Mutating a minibinder against a Pseudonocardia STAS domain protein

The target was a STAS domain-containing protein from Pseudonocardia, possibly just one domain of it: MDDRDAKVVALPSLREYPGGTPLELRAVRPVPWLALLLMAGEIDLTNCFEMGSWVESHAADRVVVDLTCVELLAACGARRLAEAQETFRRRGSEMRVVVSGDPLQEQLLRVVGSFDLHGSVASACRER

The starting design was a 63-residue minibinder: SYKEEIPELIEELREMANNAKDPKKKRLYEDYLEVYEEIAEFPEVTDKEKVEVMRKIIEILAN

This is the structural model for those sequences.
Amino acid sequence: MDDRDAKVVALPSLREYPGGTPLELRAVRPVPWLALLLMAGEIDLTNCFEMGSWVESHAADRVVVDLTCVELLAACGARRLAEAQETFRRRGSEMRVVVSGDPLQEQLLRVVGSFDLHGSVASACRER
Amino acid sequence: SYKEEIPELIEELREMANNAKDPKKKRLYEDYLEVYEEIAEFPEVTDKEKVEVMRKIIEILAN
Repeated sequence: MDDRDAKVVALPSLREYPGGTPLELRAVRPVPWLALLLMAGEIDLTNCFEMGSWVESHAADRVVVDLTCVELLAACGARRLAEAQETFRRRGSEMRVVVSGDPLQEQLLRVVGSFDLHGSVASACRER
Repeated sequence: SYKEEIPELIEELREMANNAKDPKKKRLYEDYLEVYEEIAEFPEVTDKEKVEVMRKIIEILAN
């Protein structure tokens, strides 16, 4: 799928309230075995399934989900990421998550799943 | 040449990081600068492929 390896410009929120920040999803593949998935904006009930499906659409030995620029992560988004991680595990792939530094985001991720959490993209790309 | 472009792209990202006023963007640019340095050392990737990926990253980060 051409769209999976190309820059995804934006998946706008389905909510029509003017105060919401649209969710932007972008993918880069520095090497064939590594996918970097960059997210910016807000993840909530209006977009969490679309976000999860998009994440799962990327095939690589390692998938790094970068939440650095995610301003809001609702519990539904964290659950969709946990489901994506299980899907990758079944495919023989691994998923790593880069946290934004927001302690609430990190606490939510720890409550929802057993994510491999990293403080930087470089750490998540490094072999151990 | 592609081999000569790699250090130019690294310097471009470094300048973006140095000039960034938003702390989140500055952190993001610095993170990807480290990734660039690792990509440059991957032997399984051609210099052309390295340049193409590095340009893609800069385009994404600049938007």

The site combined a strand surface carrying target R26, V28 and L38, a hydrophobic loop with P30, V31 and W33, and a helical patch around V121 and A122, with T68 and R126 in nearby loops. The binder's second helix lay against T68 and the helical patch, the following loop met the target's hydrophobic loop, and its third helix crossed the strands. All structures and outcomes here were computed, and none was measured.

Trial 1 combined E34V and E44W. Binder E34, in the second helix, had rested on target A122, and binder E44, in the loop, had hydrogen-bonded to target W33. The pair underperformed the starting design in silico and was dropped. The variant could not be placed reliably on the target. Losing the hydrogen bond may have mattered, but either mutation could have been responsible.

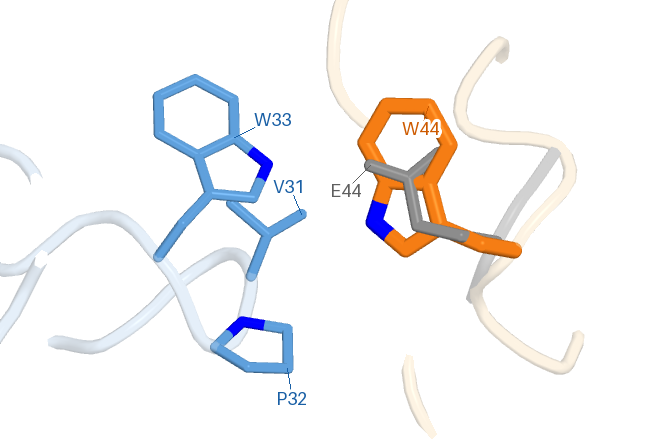
Binder E44W near target V31, P32 and W33, with the variant overlaid on the earlier pose, the old side chain gray, the new one orange and target residues blue. The close-ups each come from a single predicted structure, whose polar contacts are dashed; some don't hold up in repeat predictions, and the text doesn't count them.

Trial 2 made E38I in the second helix, where the glutamate had formed a salt bridge with target R126. The predicted gain was large, and this became the best design so far. Binder I38 packed against target A122, binder E34 took over the bridge to R126, and binder F42 reached target W33, although binder R27 lost its hydrogen bond to the target's S100 backbone. The design probably profited from adding hydrophobic packing while a neighbor preserved the charge pairing.

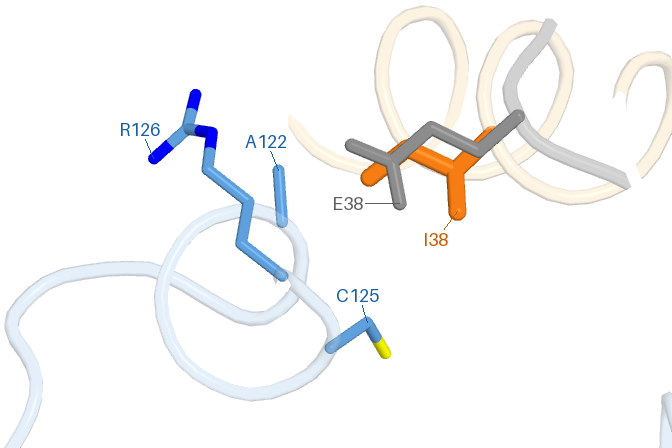
Binder E38I with target A122, C125 and R126.

Trial 3 tried F42V in the binder's loop, replacing a ring that touched target P30, V31 and W33. The mutation was predicted to be harmless, but brought no advantage and was not kept. Valine touched only V31, suggesting that the ring's wider reach was dispensable.

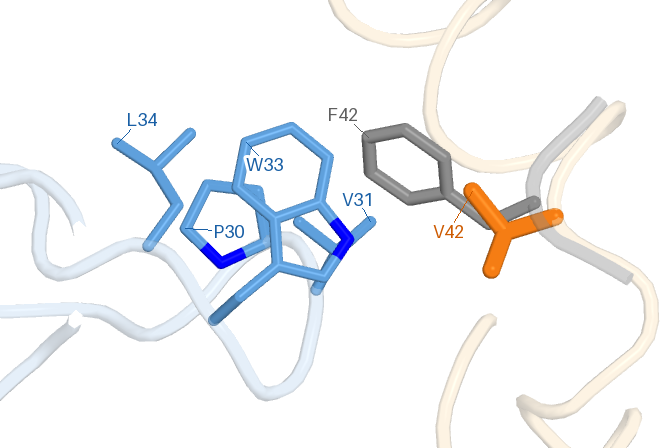
Binder F42V beside target P30, V31, W33 and L34.

Trial 4 paired E44L with V53M. Binder E44 had leaned on target V31 and hydrogen-bonded to W33, while binder V53, in the third helix, sat against target V28 and P30. A large predicted loss ruled the pair out. No dependable bound arrangement emerged. Leucine's side chain cannot hydrogen-bond and methionine may have crowded the valine's niche, but these effects were not separated.

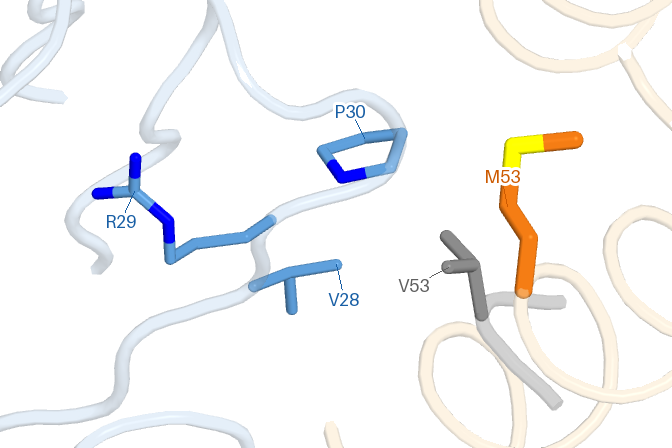
Binder V53M with target V28, R29 and P30.

Trial 5 introduced K56E and I60W in the third helix. Binder K56 had formed a salt bridge with target D5, hydrogen-bonded to the A27 backbone and touched V28; binder I60 lay on target R26 and L38. The variant outperformed the best design so far in silico, and both mutations were carried forward. E56 rested on target R26 and V28, while W60 spread across target E24, R26, L38, M39 and A40. Binder Y32 and I57 lost touch with target L38 and V28, respectively. A broad indole ring plausibly suited the strand surface, though this trial alone could not divide the credit.

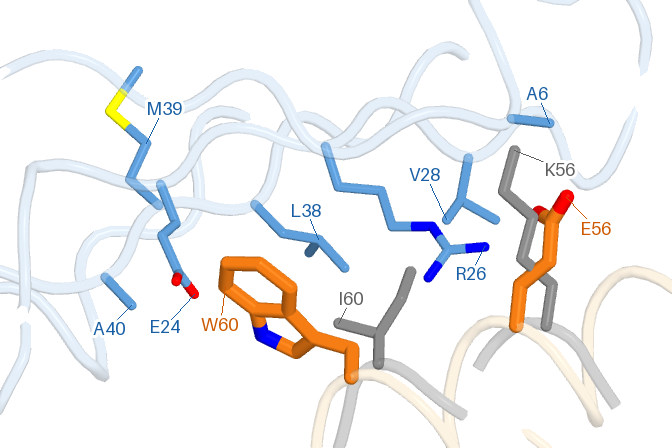
Binder I60W and K56E with target residues including E24, R26, V28, L38, M39 and A40.

Trial 6 tested F42M, at a point when the binder's phenylalanine touched target V31 and W33. It was predicted to be harmful, so F42 stayed. Methionine retained only V31. The harmless valine had done the same, so the contacts did not explain the difference.

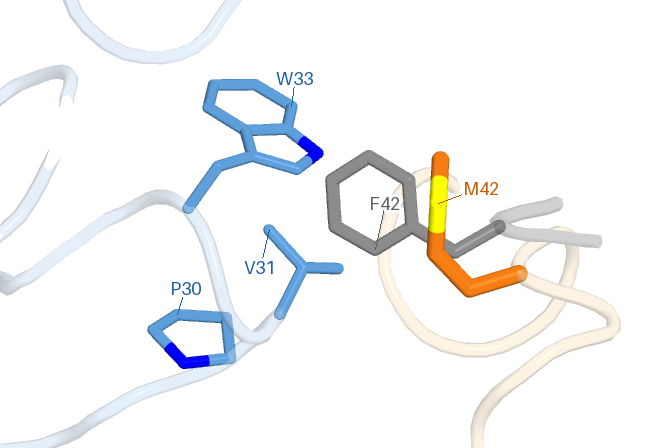
Binder F42M near target P30, V31 and W33.

Trial 7 combined E59D and W60L in the third helix. Binder E59 had made a salt bridge with target R26, and W60 had covered the target's strands. The variant underperformed by a wide margin in silico and was discarded. D59 made no lasting contact and L60 reached only R26, although binder Y32 and I57 regained target L38 and V28. Both side chains had become smaller, and lost reach at either could have contributed.

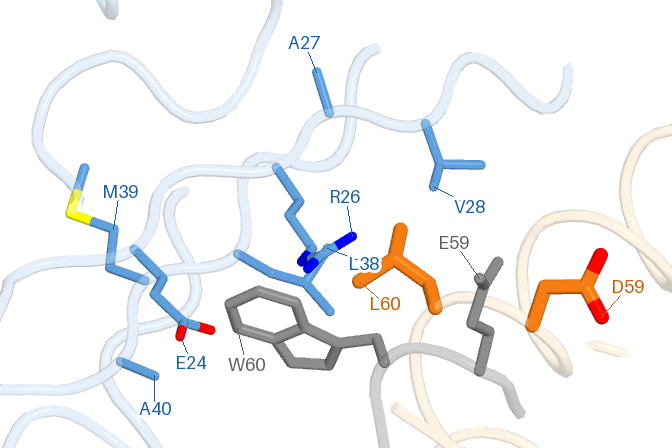
Binder W60L and E59D with target residues including E24, R26, L38, M39 and A40.

Trial 8 made L28F in the second helix, where leucine had rested against target T68. The result was a large predicted loss, and the mutation was rejected. Phenylalanine touched target C69 as well as T68, so extra contact was no guarantee of improvement. The ring may have been too bulky to settle comfortably.

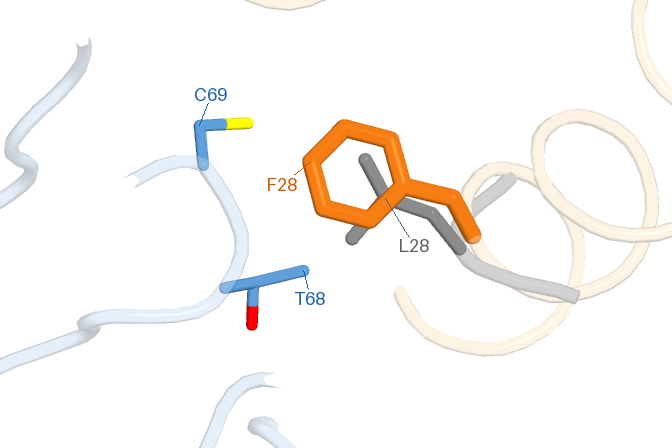
Binder L28F beside target T68 and C69.

Trial 9 changed the same leucine, still against target T68, with L28I. This was predicted to be very helpful and became the best design so far. Isoleucine kept the T68 contact, and binder K24 gained a hydrogen bond to that residue's backbone. Isoleucine matches leucine in size but branches nearer the main chain, a shape that may have seated this part of the helix better.

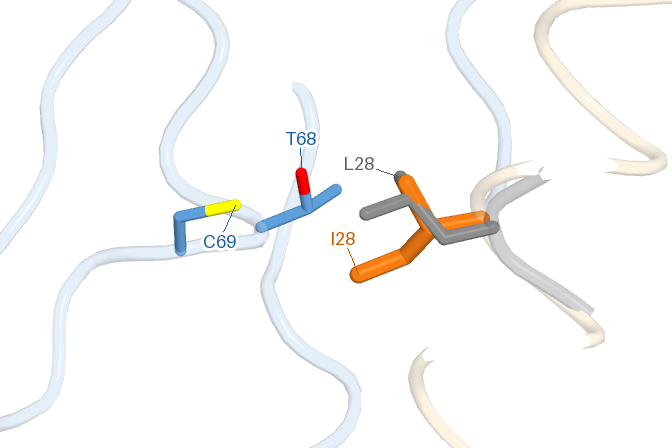
Binder L28I beside target T68 and C69.

Trial 10 joined F42M with W60I. Binder F42 had touched target P30, V31 and W33, and binder W60 had spanned target E24, R26 and L38 through A40. Together the mutations were predicted to be very harmful, and neither was kept. M42 lost P30 and I60 held only R26, while binder Y32 and I57 returned to target L38 and V28. Thinner coverage of both the loop and the strands was a possible cause.

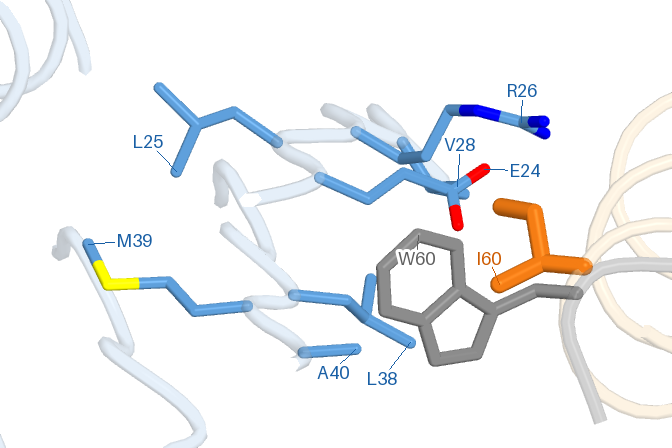
Binder W60I with target residues including E24, R26, L38 and A40.

Trial 11 applied W60I alone, exchanging the ring on the target's strands for the starting residue. It underperformed in silico, and W60 remained. Isoleucine again reached only target R26. Contacts shifted elsewhere too: binder V35 and I38 left target A122 for P30 and C125, respectively, binder F42 lost target P30, and binder K24 leaned on target T68. This comparison isolated a benefit from tryptophan, probably its broad coverage. The loss was smaller than in trial 10, consistent with F42M carrying its own cost.

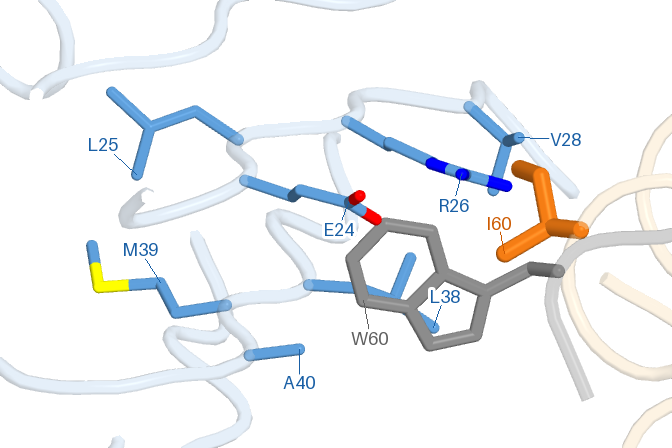
Binder W60I facing target residues including E24, R26, L38 and M39.

Trial 12 made Y32H in the second helix. The tyrosine had hydrogen-bonded to target D66 and lain against V121. A large predicted loss followed, so Y32 was retained. Histidine kept V121 but not the D66 bond, and binder K24 lost its bond to the target's T68 backbone. The shorter side chain probably could not span the distance that tyrosine's hydroxyl had bridged.

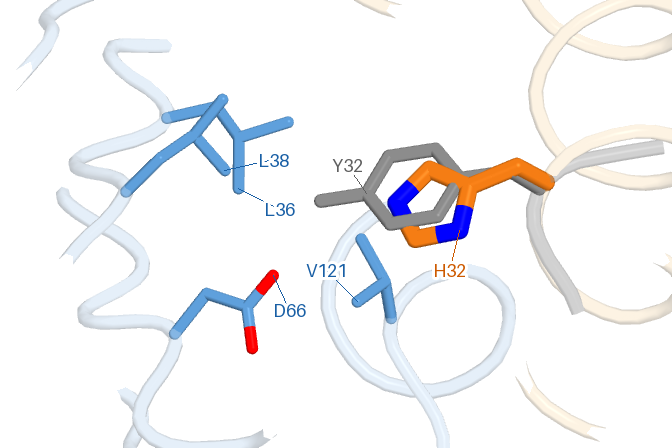
Binder Y32H with target L36, L38, D66 and V121.

Trial 13 tried V45A in the binder's loop, where valine had touched target V31. The design held level in silico, and the mutation was not adopted. Alanine only grazed target P30 and V31; binder F42 picked up target L34, and binder E56 lost target V28. The valine's packing appeared to contribute little.

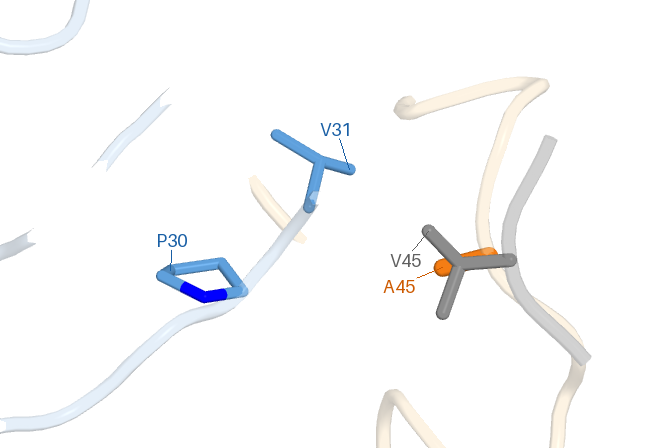
Binder V45A near target P30 and V31.

Trial 14 introduced I28E where the binder's isoleucine met target T68. It was predicted to be very harmful and was set aside. Glutamate made just glancing contact with target T68 and C69, and the hydrogen bond from binder K24 to the T68 backbone disappeared. A flexible, charged side chain was probably a poor substitute for compact hydrophobic packing.

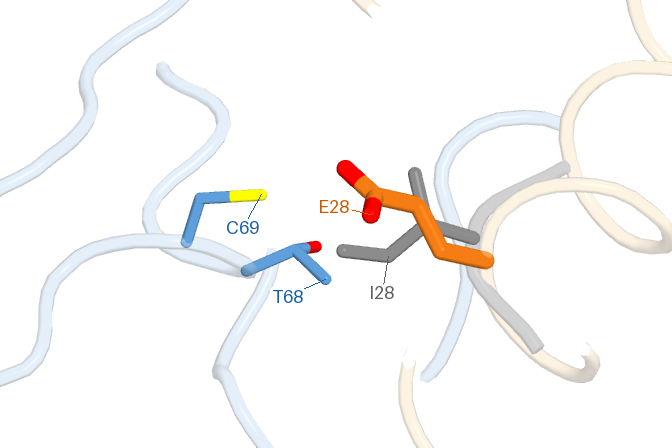
Binder I28E beside target T68 and C69.

Trial 15 combined I6V with W60I. Binder I6, in the first helix, had no persistent target contact, whereas W60 lay across the strands. The pair underperformed heavily in silico and was dropped. V6 stayed off the interface, and I60 touched target R26 and L38. Binder Y32 and I57 regained target L38 and V28, while binder F42 lost target P30. The loss exceeded that of W60I alone, perhaps because I6V disturbed the binder's own packing, though the contacts did not establish this.

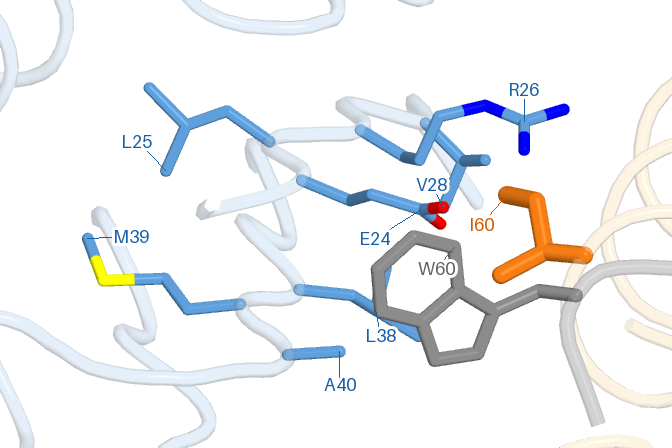
Binder W60I with target residues including R26, V28, L38 and A40.

Trial 16 paired M54I with W60I. Binder M54, in the third helix, made no regular contact with the target, while W60 covered its strand patch. The predicted loss was large, and neither mutation went forward. I54 also stayed clear of the target, and I60 touched only R26, adding a backbone hydrogen bond to it. Binder K24 and Y32 gained packing on target T68 and L38, but binder F42 and V45 lost target P30 and V31. An indirect effect of M54I on the binder's shape may have added to the cost of removing tryptophan.

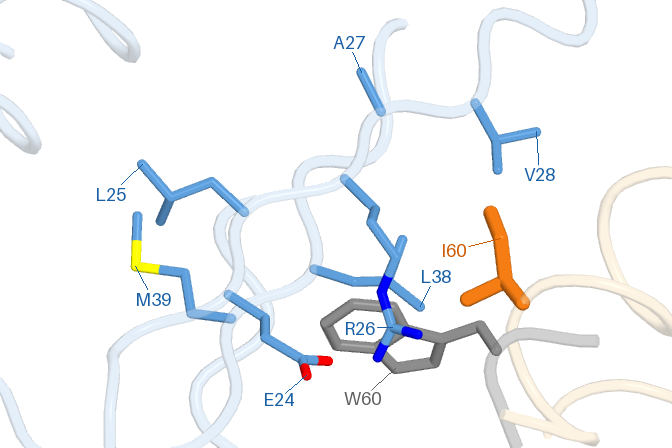
Binder W60I with target residues including E24, R26, A27 and L38.

Trial 17 made E59S, at a binder glutamate that by then had no stable target contact. It was predicted to be harmless but no improvement, and was not kept. Serine merely brushed target R26, which binder E56 now packed against. The earlier salt bridge from position 59 therefore seemed unnecessary in this design.

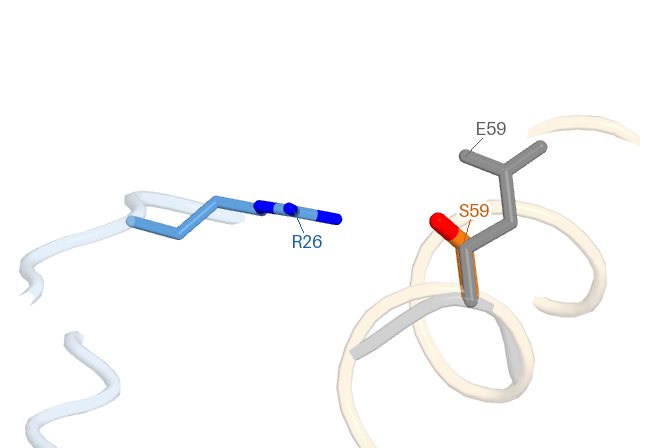
Binder E59S beside target R26.

The overall best design came from trial 9, carried L28I, E38I, K56E and I60W, and far outperformed the start in silico, with a confidently predicted interface: SYKEEIPELIEELREMANNAKDPKKKRIYEDYLEVYEIIAEFPEVTDKEKVEVMREIIEWLAN

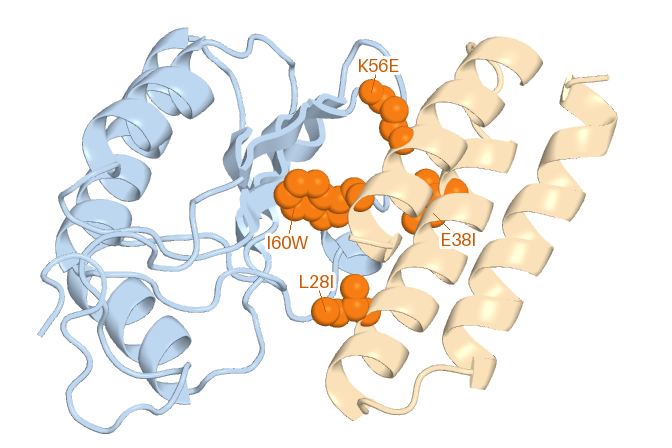
The final complex, with the target pale blue, the binder pale orange and side chains that differ from the start as orange spheres.

Along the binder's second helix, the predictions favored compact hydrophobic residues flanked by polar contacts. Isoleucine suited position 28 against target T68 and position 38 against target A122, next to binder V35. Around them, binder K24 bonded to the target's T68 backbone, binder D31 to the target's V121 and A122 backbone, and binder Y32 to target D66, while binder E34 paired with target R126. On the third helix, the predictions favored a broad aromatic side chain, tryptophan, at position 60 over the target's strands. K56E accompanied it but was never tested alone.

The binder's loop covered target P30, V31 and W33, and tolerated valine at 42 or alanine at 45, much as the third helix tolerated serine at 59. Keeping binder E44 and its hydrogen bond to target W33 looked prudent, although it was only ever changed alongside another residue. The predictions argued against phenylalanine or glutamate at 28, histidine at 32, methionine at 42, and trading the tryptophan at 60 for a smaller aliphatic side chain.